Student: The target is Gp1, with this sequence: MSAETRIDTVQLAGMLPHDPTFREWVAIFTPHIETVTEAQAAQFIRLVCEIESRAELATNQEAARRFHTILRRTFVAWRDARHRRR
The starting nanobody, numbered sequentially along its chain, is: EVQLVESGGGLVQAGGSLRLFCAASGFTLSSYFVAWLRQAPGKRREWVAYISRLGSALYADSVRDRFTISRDNAKNTVSLQMNSLKPEDTAIYFCAASNSSDVLSLLNVDSYTHWGQGTQVTVSS

The predicted pose of the binder on its target:
């Protein structure tokens, strides 16, 4: 994974917690969190990527891989499946 | 033999603190995702906290800001520091571990392969 792609990863990881659709997706995995806040969604990203700071996604190749393969791809597939319900 | 064993439970007054430990034998806990769960009488088991292999944690709303999950890989343990305890925290507390490569499956309690027998925490009013 290129350094440029990892920098884009940090930007996306910073944006996702502000997306209410992303927070709805996070809630699926956190049934004892009634309403997922932006802070809780950011903590979820850190837990899934096994990092302390989302900035680490720019320098830690394994964390960036977890972000894209486990978190982003799964979220996008779930979101797209919902839109197809039209 | 492969085991997880919880300890540190007991009776405590409301407002008090306890520290629970989850110790692994027969395997190295450092490569495992670990969760604490609890079950009160007549209720469904609920997750309390998760901790990643590198120490990032997530908590249920009911314990956020009062409980802290941490790991000590040198001692092969995970612990749960419980502060400001309430009668509603009364339950049997379980630790569970899994080393699956799919971290999202680890957020599902049904995916855990190693479980302790539980330790009782009773919080009196």
């Amino acid at each position: 994974m290129s350094a440029e792609t990892r920098i884009d990863t940090v930007q996306l990881a910073g944006m996702l917690p502000h997306d209410p659709t992303f927070r709805e997706w996070v809630a699926i995995f956190t049934p004892h969190i009634e309403t997922v806040t932006e802070a809780q969604a950011a903590q979820f990203i850190r837990l899934v990527c096994e990092i302390e700071s989302r900035a680490e996604l720019a320098t830690n190749q394994e964390a960036a891989r977890r972000f894209h393969t486990i978190l982003r791809r799964t979220f996008v597939a779930w979101r797209d499946a919902r839109h197809r319900r039209r | 033999e492969v085991q997880l064993v919880e300890s540190g439970g007991g009776l405590v007054q409301a407002g008090g603190s306890l520290r629970l430990f989850c110790a692994a034998s027969g395997f190295t806990l450092s490569s495992y995702f670990v969760a604490w769960l609890r079950q009160a009488p007549g209720k469904r088991r609920e997750w309390v906290a998760y901790i990643s292999r590198l120490g990032s944690a997530l908590y249920a709303d009911s314990v956020r800001d009062r409980f802290t999950i941490s790991r000590d890989n040198a001692k092969n343990t995970v612990s749960l520091q419980m502060n400001s305890l309430k009668p509603e925290d009364t339950a049997i507390y379980f630790c569970a571990a899994s080393n699956s490569s799919d971290v999202l499956s680890l957020l599902n309690v049904d995916s855990y392969t190693h479980w302790g027998q539980g330790t009782q925490v009773t919080v009196s009013s």

Tutor: Every structure and binding change here is a computational prediction, not an observation.

Student: Could you say whether A57Q, in the binder's CDR2, is a favourable change?

Tutor: It is predicted to be neutral, so the starting design remains the baseline. That design has no reliable binding pose, whereas in the variant Gln57 hydrogen-bonds through its backbone to target Gln43. Such a bond needs no particular side chain, which may be why glutamine adds little.

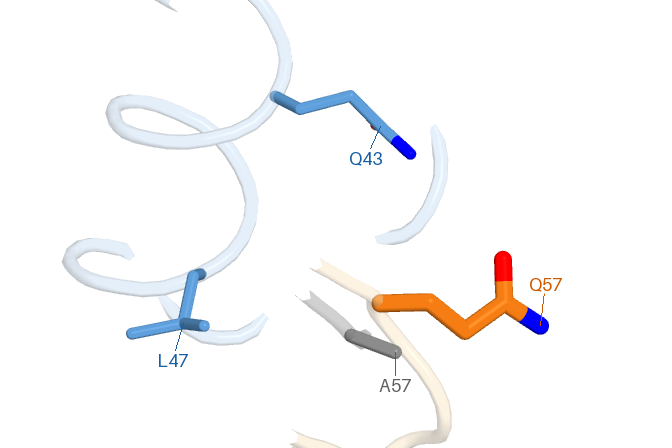
A57Q beside target Gln43 and Leu47, with the old side chain gray, the new one orange and target residues blue. Only one of the repeated predictions is pictured each time, with dashes for its possible hydrogen bonds; only those that persist from model to model count as bonds in the text.

Student: Does L58S, next door, favour or disfavour binding?

Tutor: It disfavours predicted binding, and Leu58 stays. Neither version settles into a dependable pose, so contacts cannot explain the result. Trading leucine for small, polar serine may remove useful hydrophobic surface.

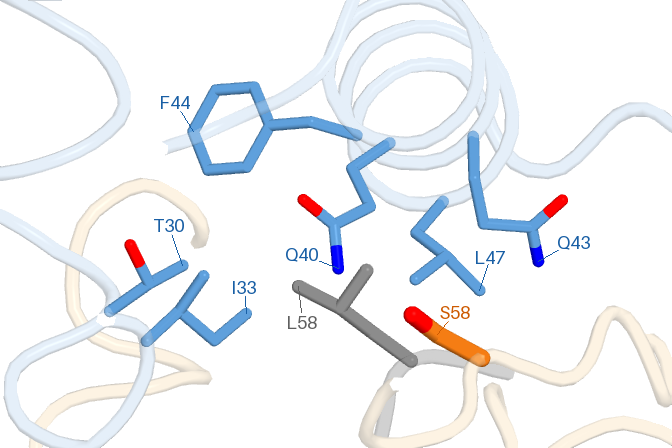
L58S with target Thr30, Ile33, Gln40, Gln43, Phe44 and Leu47.

Student: True or false: S52G, also in CDR2, makes a weaker binder.

Tutor: False, it is predicted to bind more strongly and becomes the baseline. The binder now has a credible pose, although Gly52 makes no consistent contact with the target. Glycine may give the loop room, or allow a backbone shape that serine resists.

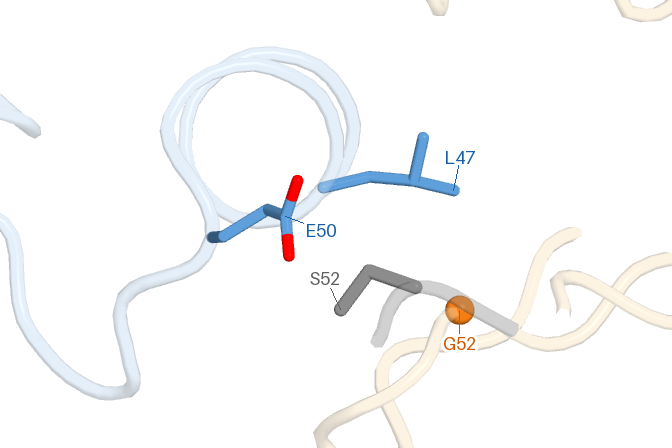
S52G near target Leu47 and Glu50.

Student: Suppose someone swaps in L106G and N108R, in CDR3. Is that an upgrade?

Tutor: Yes, a computed upgrade, and both are carried forward. Neither position holds a stable contact before or after, and binder Leu107 even loses its packing against target Phe29. The contacts don't account for the gain, and neither change can take the credit alone.

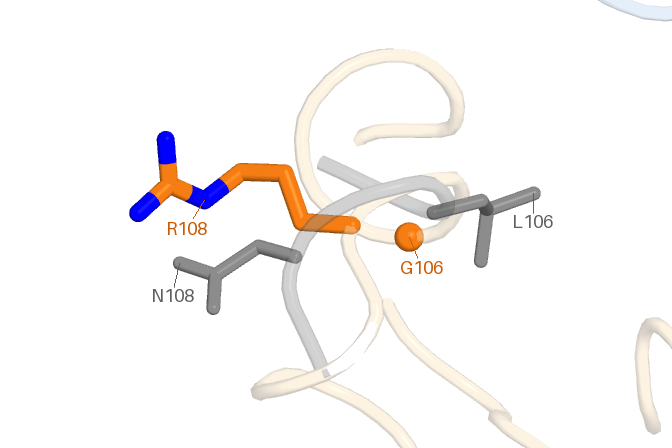
L106G and N108R, with no target residue close enough to draw.

Student: Would you expect Y50R with S56N to help the binder engage?

Tutor: No, this CDR2 pair is expected to hinder it greatly, so the baseline holds. Binder Tyr50 only grazes target Phe29, while Arg50 hydrogen-bonds to that residue's backbone. Binder Ser56 rests against target Arg46 and Leu47; Asn56 keeps the Leu47 contact and bonds to the backbones of target Arg46 and Ile51. The new bonds may not repay the cost of stripping water from these polar groups.

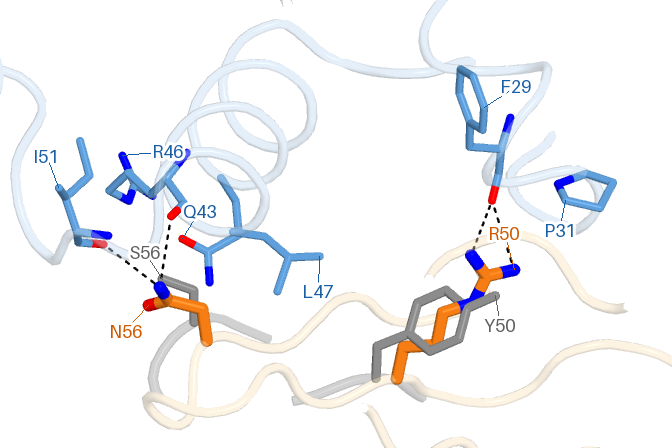
Y50R and S56N with target Phe29, Arg46, Leu47 and Ile51.

Student: What is the net effect of V103S, in CDR3?

Tutor: Essentially none in the prediction, and Val103 stays. Valine packs against target Val48; serine keeps that contact and adds a hydrogen bond to its backbone. The polar bond plausibly offsets the smaller hydrophobic surface.

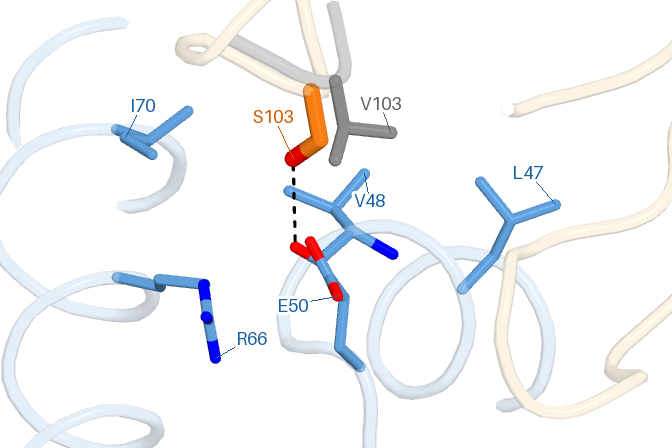
V103S among target Leu47, Val48, Glu50, Arg66 and Ile70.

Student: Is S101D, in the same loop, favourable?

Tutor: It is modelled as neither favourable nor harmful, and is not kept. Serine and aspartate both just brush target Ile70, so the charge probably sits too far out to matter. Elsewhere, binder Leu58 gains contact with target Leu47 while binder Ser56 loses target Arg46.

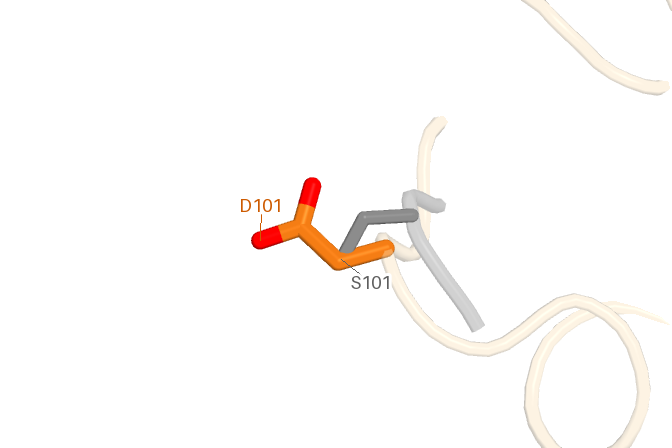
S101D, with no target residue within drawing range.

Student: Do S56R and V103M together favour or disfavour binding?

Tutor: They strongly disfavour predicted binding and are dropped. Binder Arg56 keeps serine's packing partners and adds hydrogen bonds to target Gln43 and the backbones of Ile51 and Glu52, but puts a positive charge beside target Arg46. Binder Met103 reaches target Leu47 as well as Val48. Repulsion or crowding could outweigh those additions, though the two changes can't be separated.

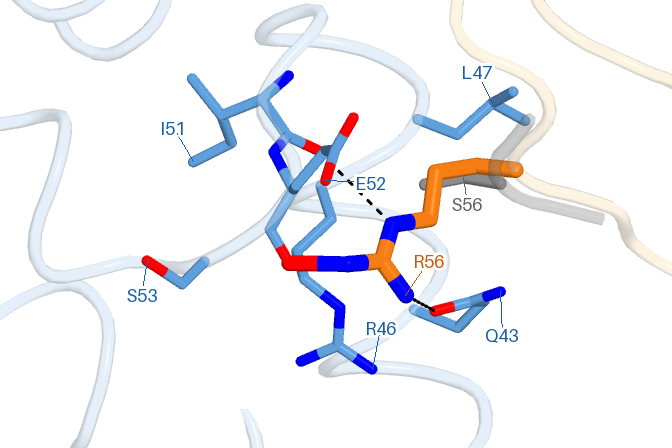
S56R with target Gln43, Arg46, Leu47, Ile51 and Glu52.

Student: True or false: S98G with N99D weakens the binder.

Tutor: False, computed binding becomes much stronger, and this is the new baseline. Neither CDR3 position touches the target consistently, before or after. The gains appear elsewhere: binder Leu54 packs against target Glu52, binder Ser100 hydrogen-bonds to target Glu50, and binder Arg108 lies against target Phe29. The pair may reshape CDR3 so that other residues seat better.

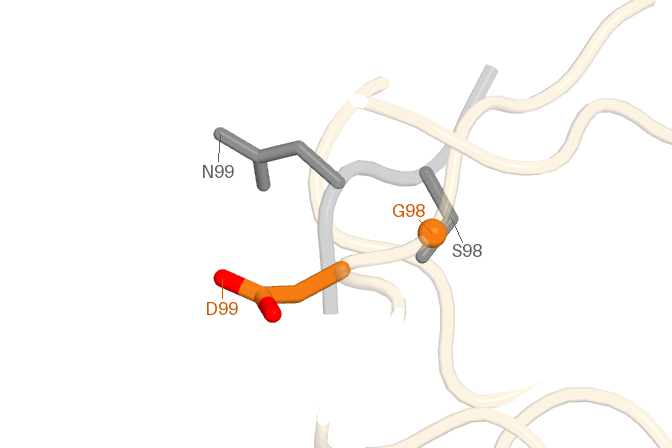
S98G and N99D, with no target residue near enough to show.

Student: Would swapping in A57G and L107I be an upgrade?

Tutor: No, a large predicted downgrade, leaving the baseline as it is. Binder Gly57 preserves the backbone bond to target Gln43. In this baseline, binder Leu107 lies against target Phe29 and Phe44; isoleucine trades Phe29 for target Leu47. Binder Leu54 also loses target Glu52, and binder Ser100 its bond to target Glu50. Isoleucine's earlier branching may fit the rings poorly, and glycine may loosen CDR2.

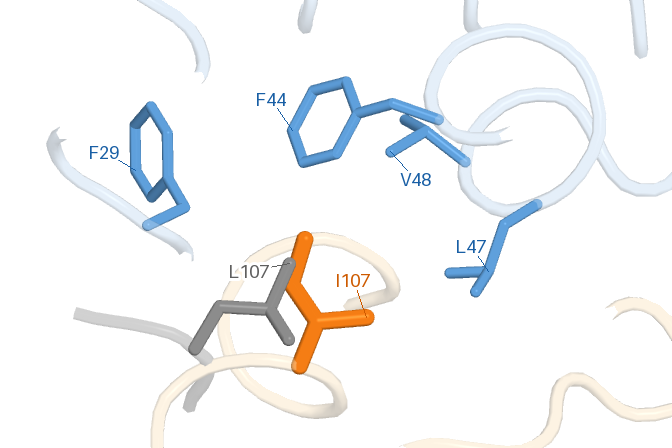
L107I with target Phe29, Phe44, Leu47 and Val48.

Student: Should V103Y with L104G help engagement?

Tutor: No, it is expected to hinder engagement severely and is discarded. Binder Val103 touches target Val48, and binder Leu104 nestles among target Trp25, Phe29, Phe44, Ile70 and Thr74. The variant has no trustworthy pose. Glycine would leave that largely hydrophobic pocket empty, while tyrosine may be too bulky next door.

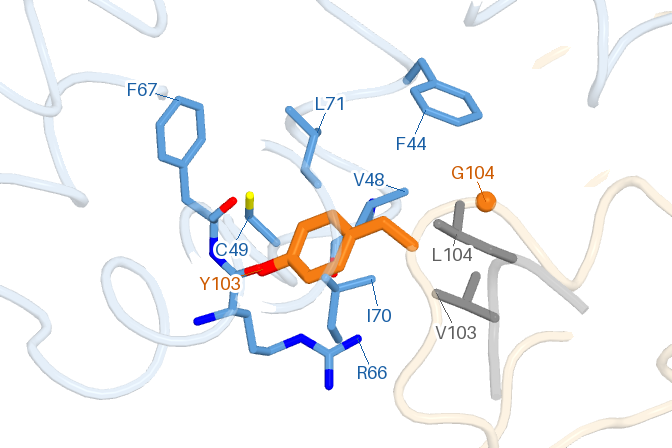
V103Y and L104G laid onto the earlier design's pose, near target Phe44, Val48, Arg66 and Ile70.

Student: What is the net effect of L54G with A57T?

Tutor: A large net loss in modelled binding, so neither is kept. Binder Leu54 lies along target Glu50, Ile51 and Glu52, which glycine hardly reaches. Binder Thr57 retains the backbone bond to target Gln43, but the binder's Trp47 loses target Pro31 and its Leu58 loses target Gln40 and Gln43. Lost leucine packing is a plausible cause, though threonine may contribute.

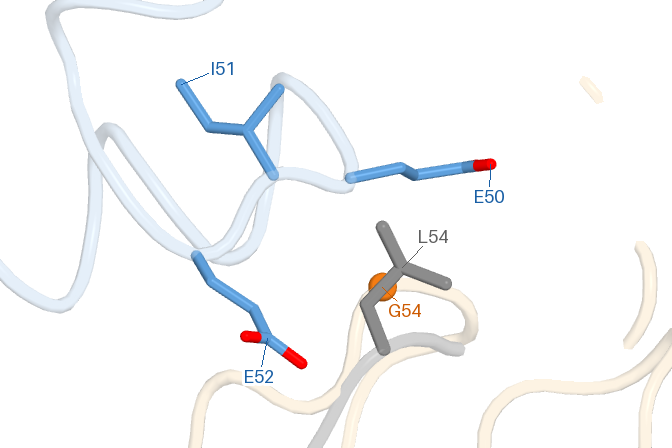
L54G beside target Glu50, Ile51 and Glu52.

Student: Could you say whether L58F is favourable?

Tutor: It is predicted to be highly unfavourable, and Leu58 stays. Leucine fits against target Gln40, Gln43 and Phe44; with phenylalanine, no reliable pose emerges. Since serine also fares worse here, the site seems to need both leucine's hydrophobicity and its shape.

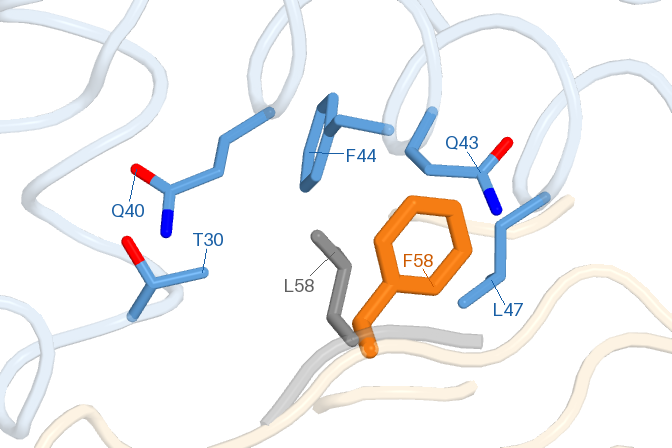
L58F laid onto the earlier design's pose, with target Gln40, Gln43, Phe44 and Leu47.

Student: Do G52A and L107R favour or disfavour binding?

Tutor: They heavily disfavour computed binding, and the baseline stands. Binder Ala52 packs against target Leu47, which glycine only skims. Binder Arg107, however, gives up leucine's contacts with target Phe29 and Phe44 and finds no lasting partner. Binder Leu58 also loses target Phe44, and binder Val103 loses target Val48. A charge probably suits this hydrophobic patch poorly, though alanine's share is unknown.

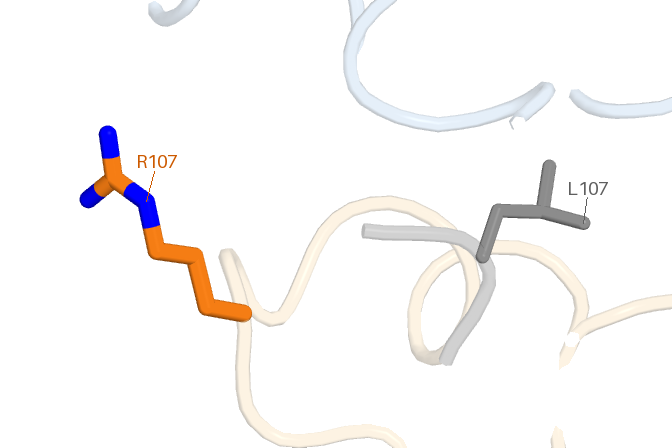
L107R, with the old binder laid onto the new pose and no target residue close enough to draw.

Student: True or false: combining L54G and L107I makes a weaker binder.

Tutor: True, it is predicted to be far weaker and is set aside. Binder Gly54 keeps only a faint touch on target Glu50, and binder Ile107 again exchanges target Phe29 for Leu47. Binder Ser100 loses its bond to target Glu50 too. Both leucines look valuable, although neither is changed alone.

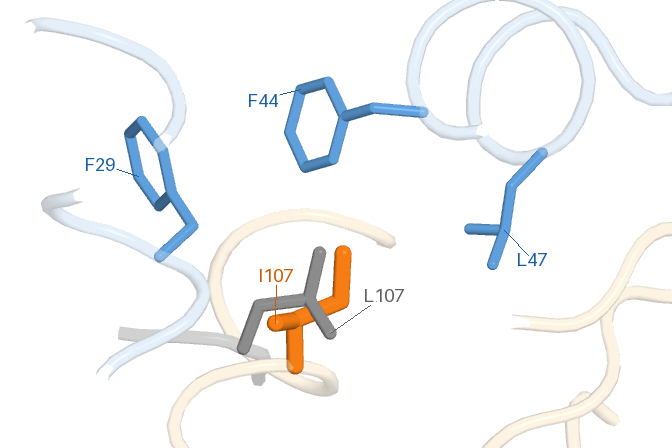
L107I beside target Phe29, Phe44 and Leu47.

Student: Suppose V103I and L104F go in. Is that an upgrade?

Tutor: No, a steep modelled downgrade, so the baseline is unchanged. Binder Ile103 adds target Leu47 to valine's contact with Val48. Binder Phe104 keeps most of leucine's partners, gaining target Val48 and losing Thr74. The contacts alone don't explain so large a drop; perhaps the extra bulk strains a snug fit.

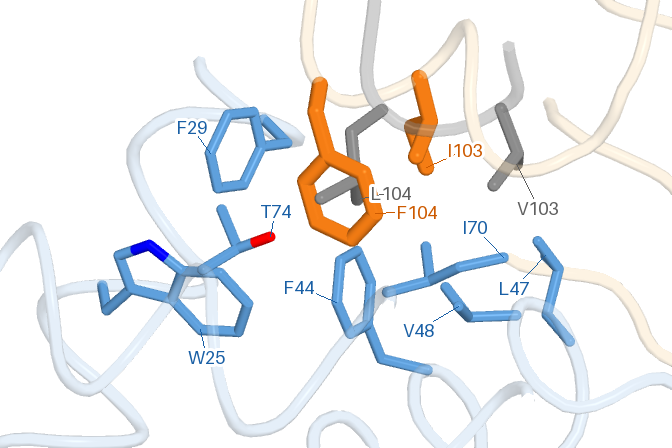
V103I and L104F among target Trp25, Phe29, Phe44, Leu47, Val48, Ile70 and Thr74.

Student: Would you expect L54R with S56Q to help?

Tutor: No, the prediction is much poorer engagement, and neither is retained. Binder Arg54 packs against target Glu50 and bonds to its backbone, but loses leucine's hold on target Ile51 and Glu52. Binder Gln56 adds hydrogen bonds to target Gln43 and the Ile51 backbone. Meanwhile, binder Arg53 comes near the similarly charged target Arg66, and binder Ser100 loses its bond to target Glu50. The longer side chains may gain their bonds at their neighbours' expense.

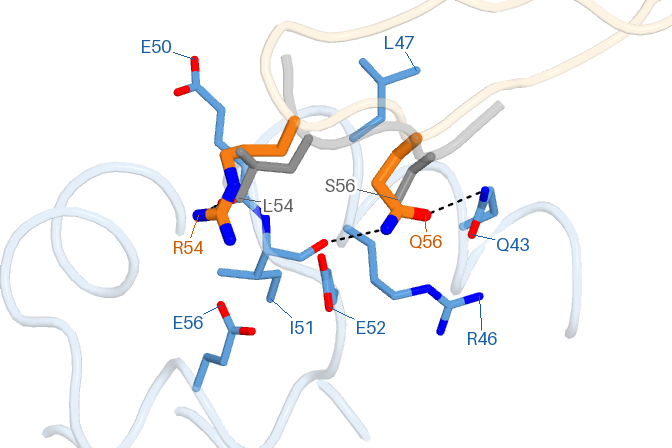
L54R and S56Q with target Gln43, Arg46, Leu47, Glu50, Ile51 and Glu52.

Student: What is the net effect of S56R with S100D?

Tutor: A large net loss in predicted binding, so the baseline stays. Binder Ser56 sits against target Arg46 and Leu47, while binder Ser100 bonds to target Glu50 and, through its own backbone, to target Arg66. The variant has no dependable pose. Repulsion is a reasonable guess: arginine would approach target Arg46, and aspartate would face target Glu50.

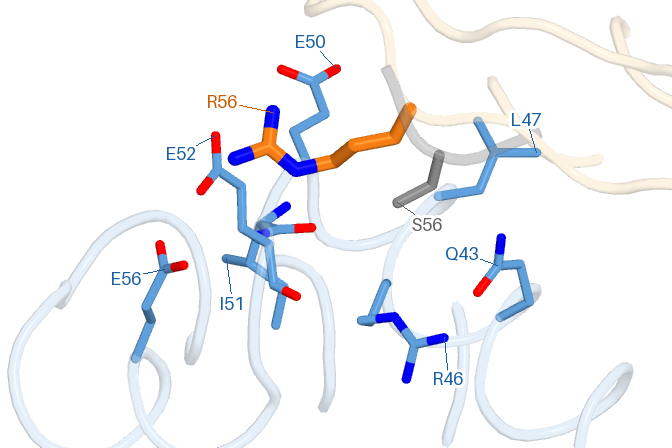
S56R near target Gln43, Arg46, Leu47, Glu50, Ile51 and Glu52.

Student: Which design comes out best overall?

Tutor: The one carrying S52G, S98G, N99D, L106G and N108R, which has a confidently modelled interface and far better predicted binding than the start: EVQLVESGGGLVQAGGSLRLFCAASGFTLSSYFVAWLRQAPGKRREWVAYIGRLGSALYADSVRDRFTISRDNAKNTVSLQMNSLKPEDTAIYFCAAGDSSDVLSGLRVDSYTHWGQGTQVTVSS

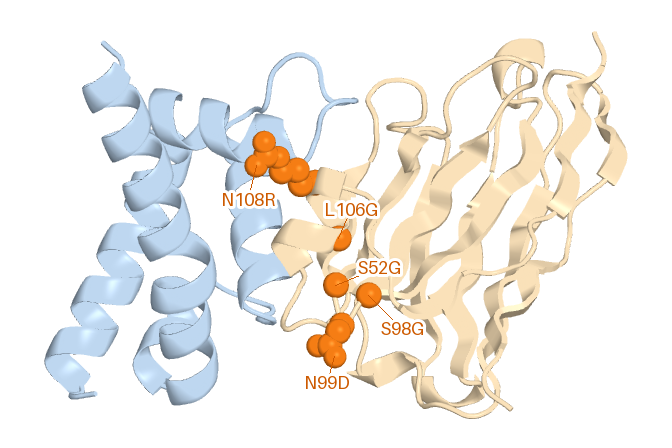
The whole final complex, with the target pale blue, the binder pale orange and side chains that differ from the start as orange spheres.

Student: So what does this target want from a binder?

Tutor: The predictions favour well-fitted leucines. Binder Leu104 fills the pocket around target Trp25, Phe29 and Phe44, and binder Leu107 covers the same two phenylalanines. Binder Leu58 meets target Gln40, Gln43 and Phe44, while binder Leu54 lies along target Glu50 to Glu52. Only Leu58 is probed alone; the evidence for the others comes from paired changes.

Around them, target Glu50 takes a salt bridge from binder Arg53 and a hydrogen bond from binder Ser100, and binder Arg108 rests on target Ile28 and Phe29. The binder's framework, notably Trp47 and Asp61, contacts the target loop from Thr30 to Glu34.

The predictions also favour a small serine at binder position 56, valine or serine at 103, and glycine-bearing loops that seem to help indirectly. They disfavour shrinking, enlarging, rebranching or charging the leucines, placing like charges near target Arg46 or Glu50, and adding hydrogen bonds at the expense of fit.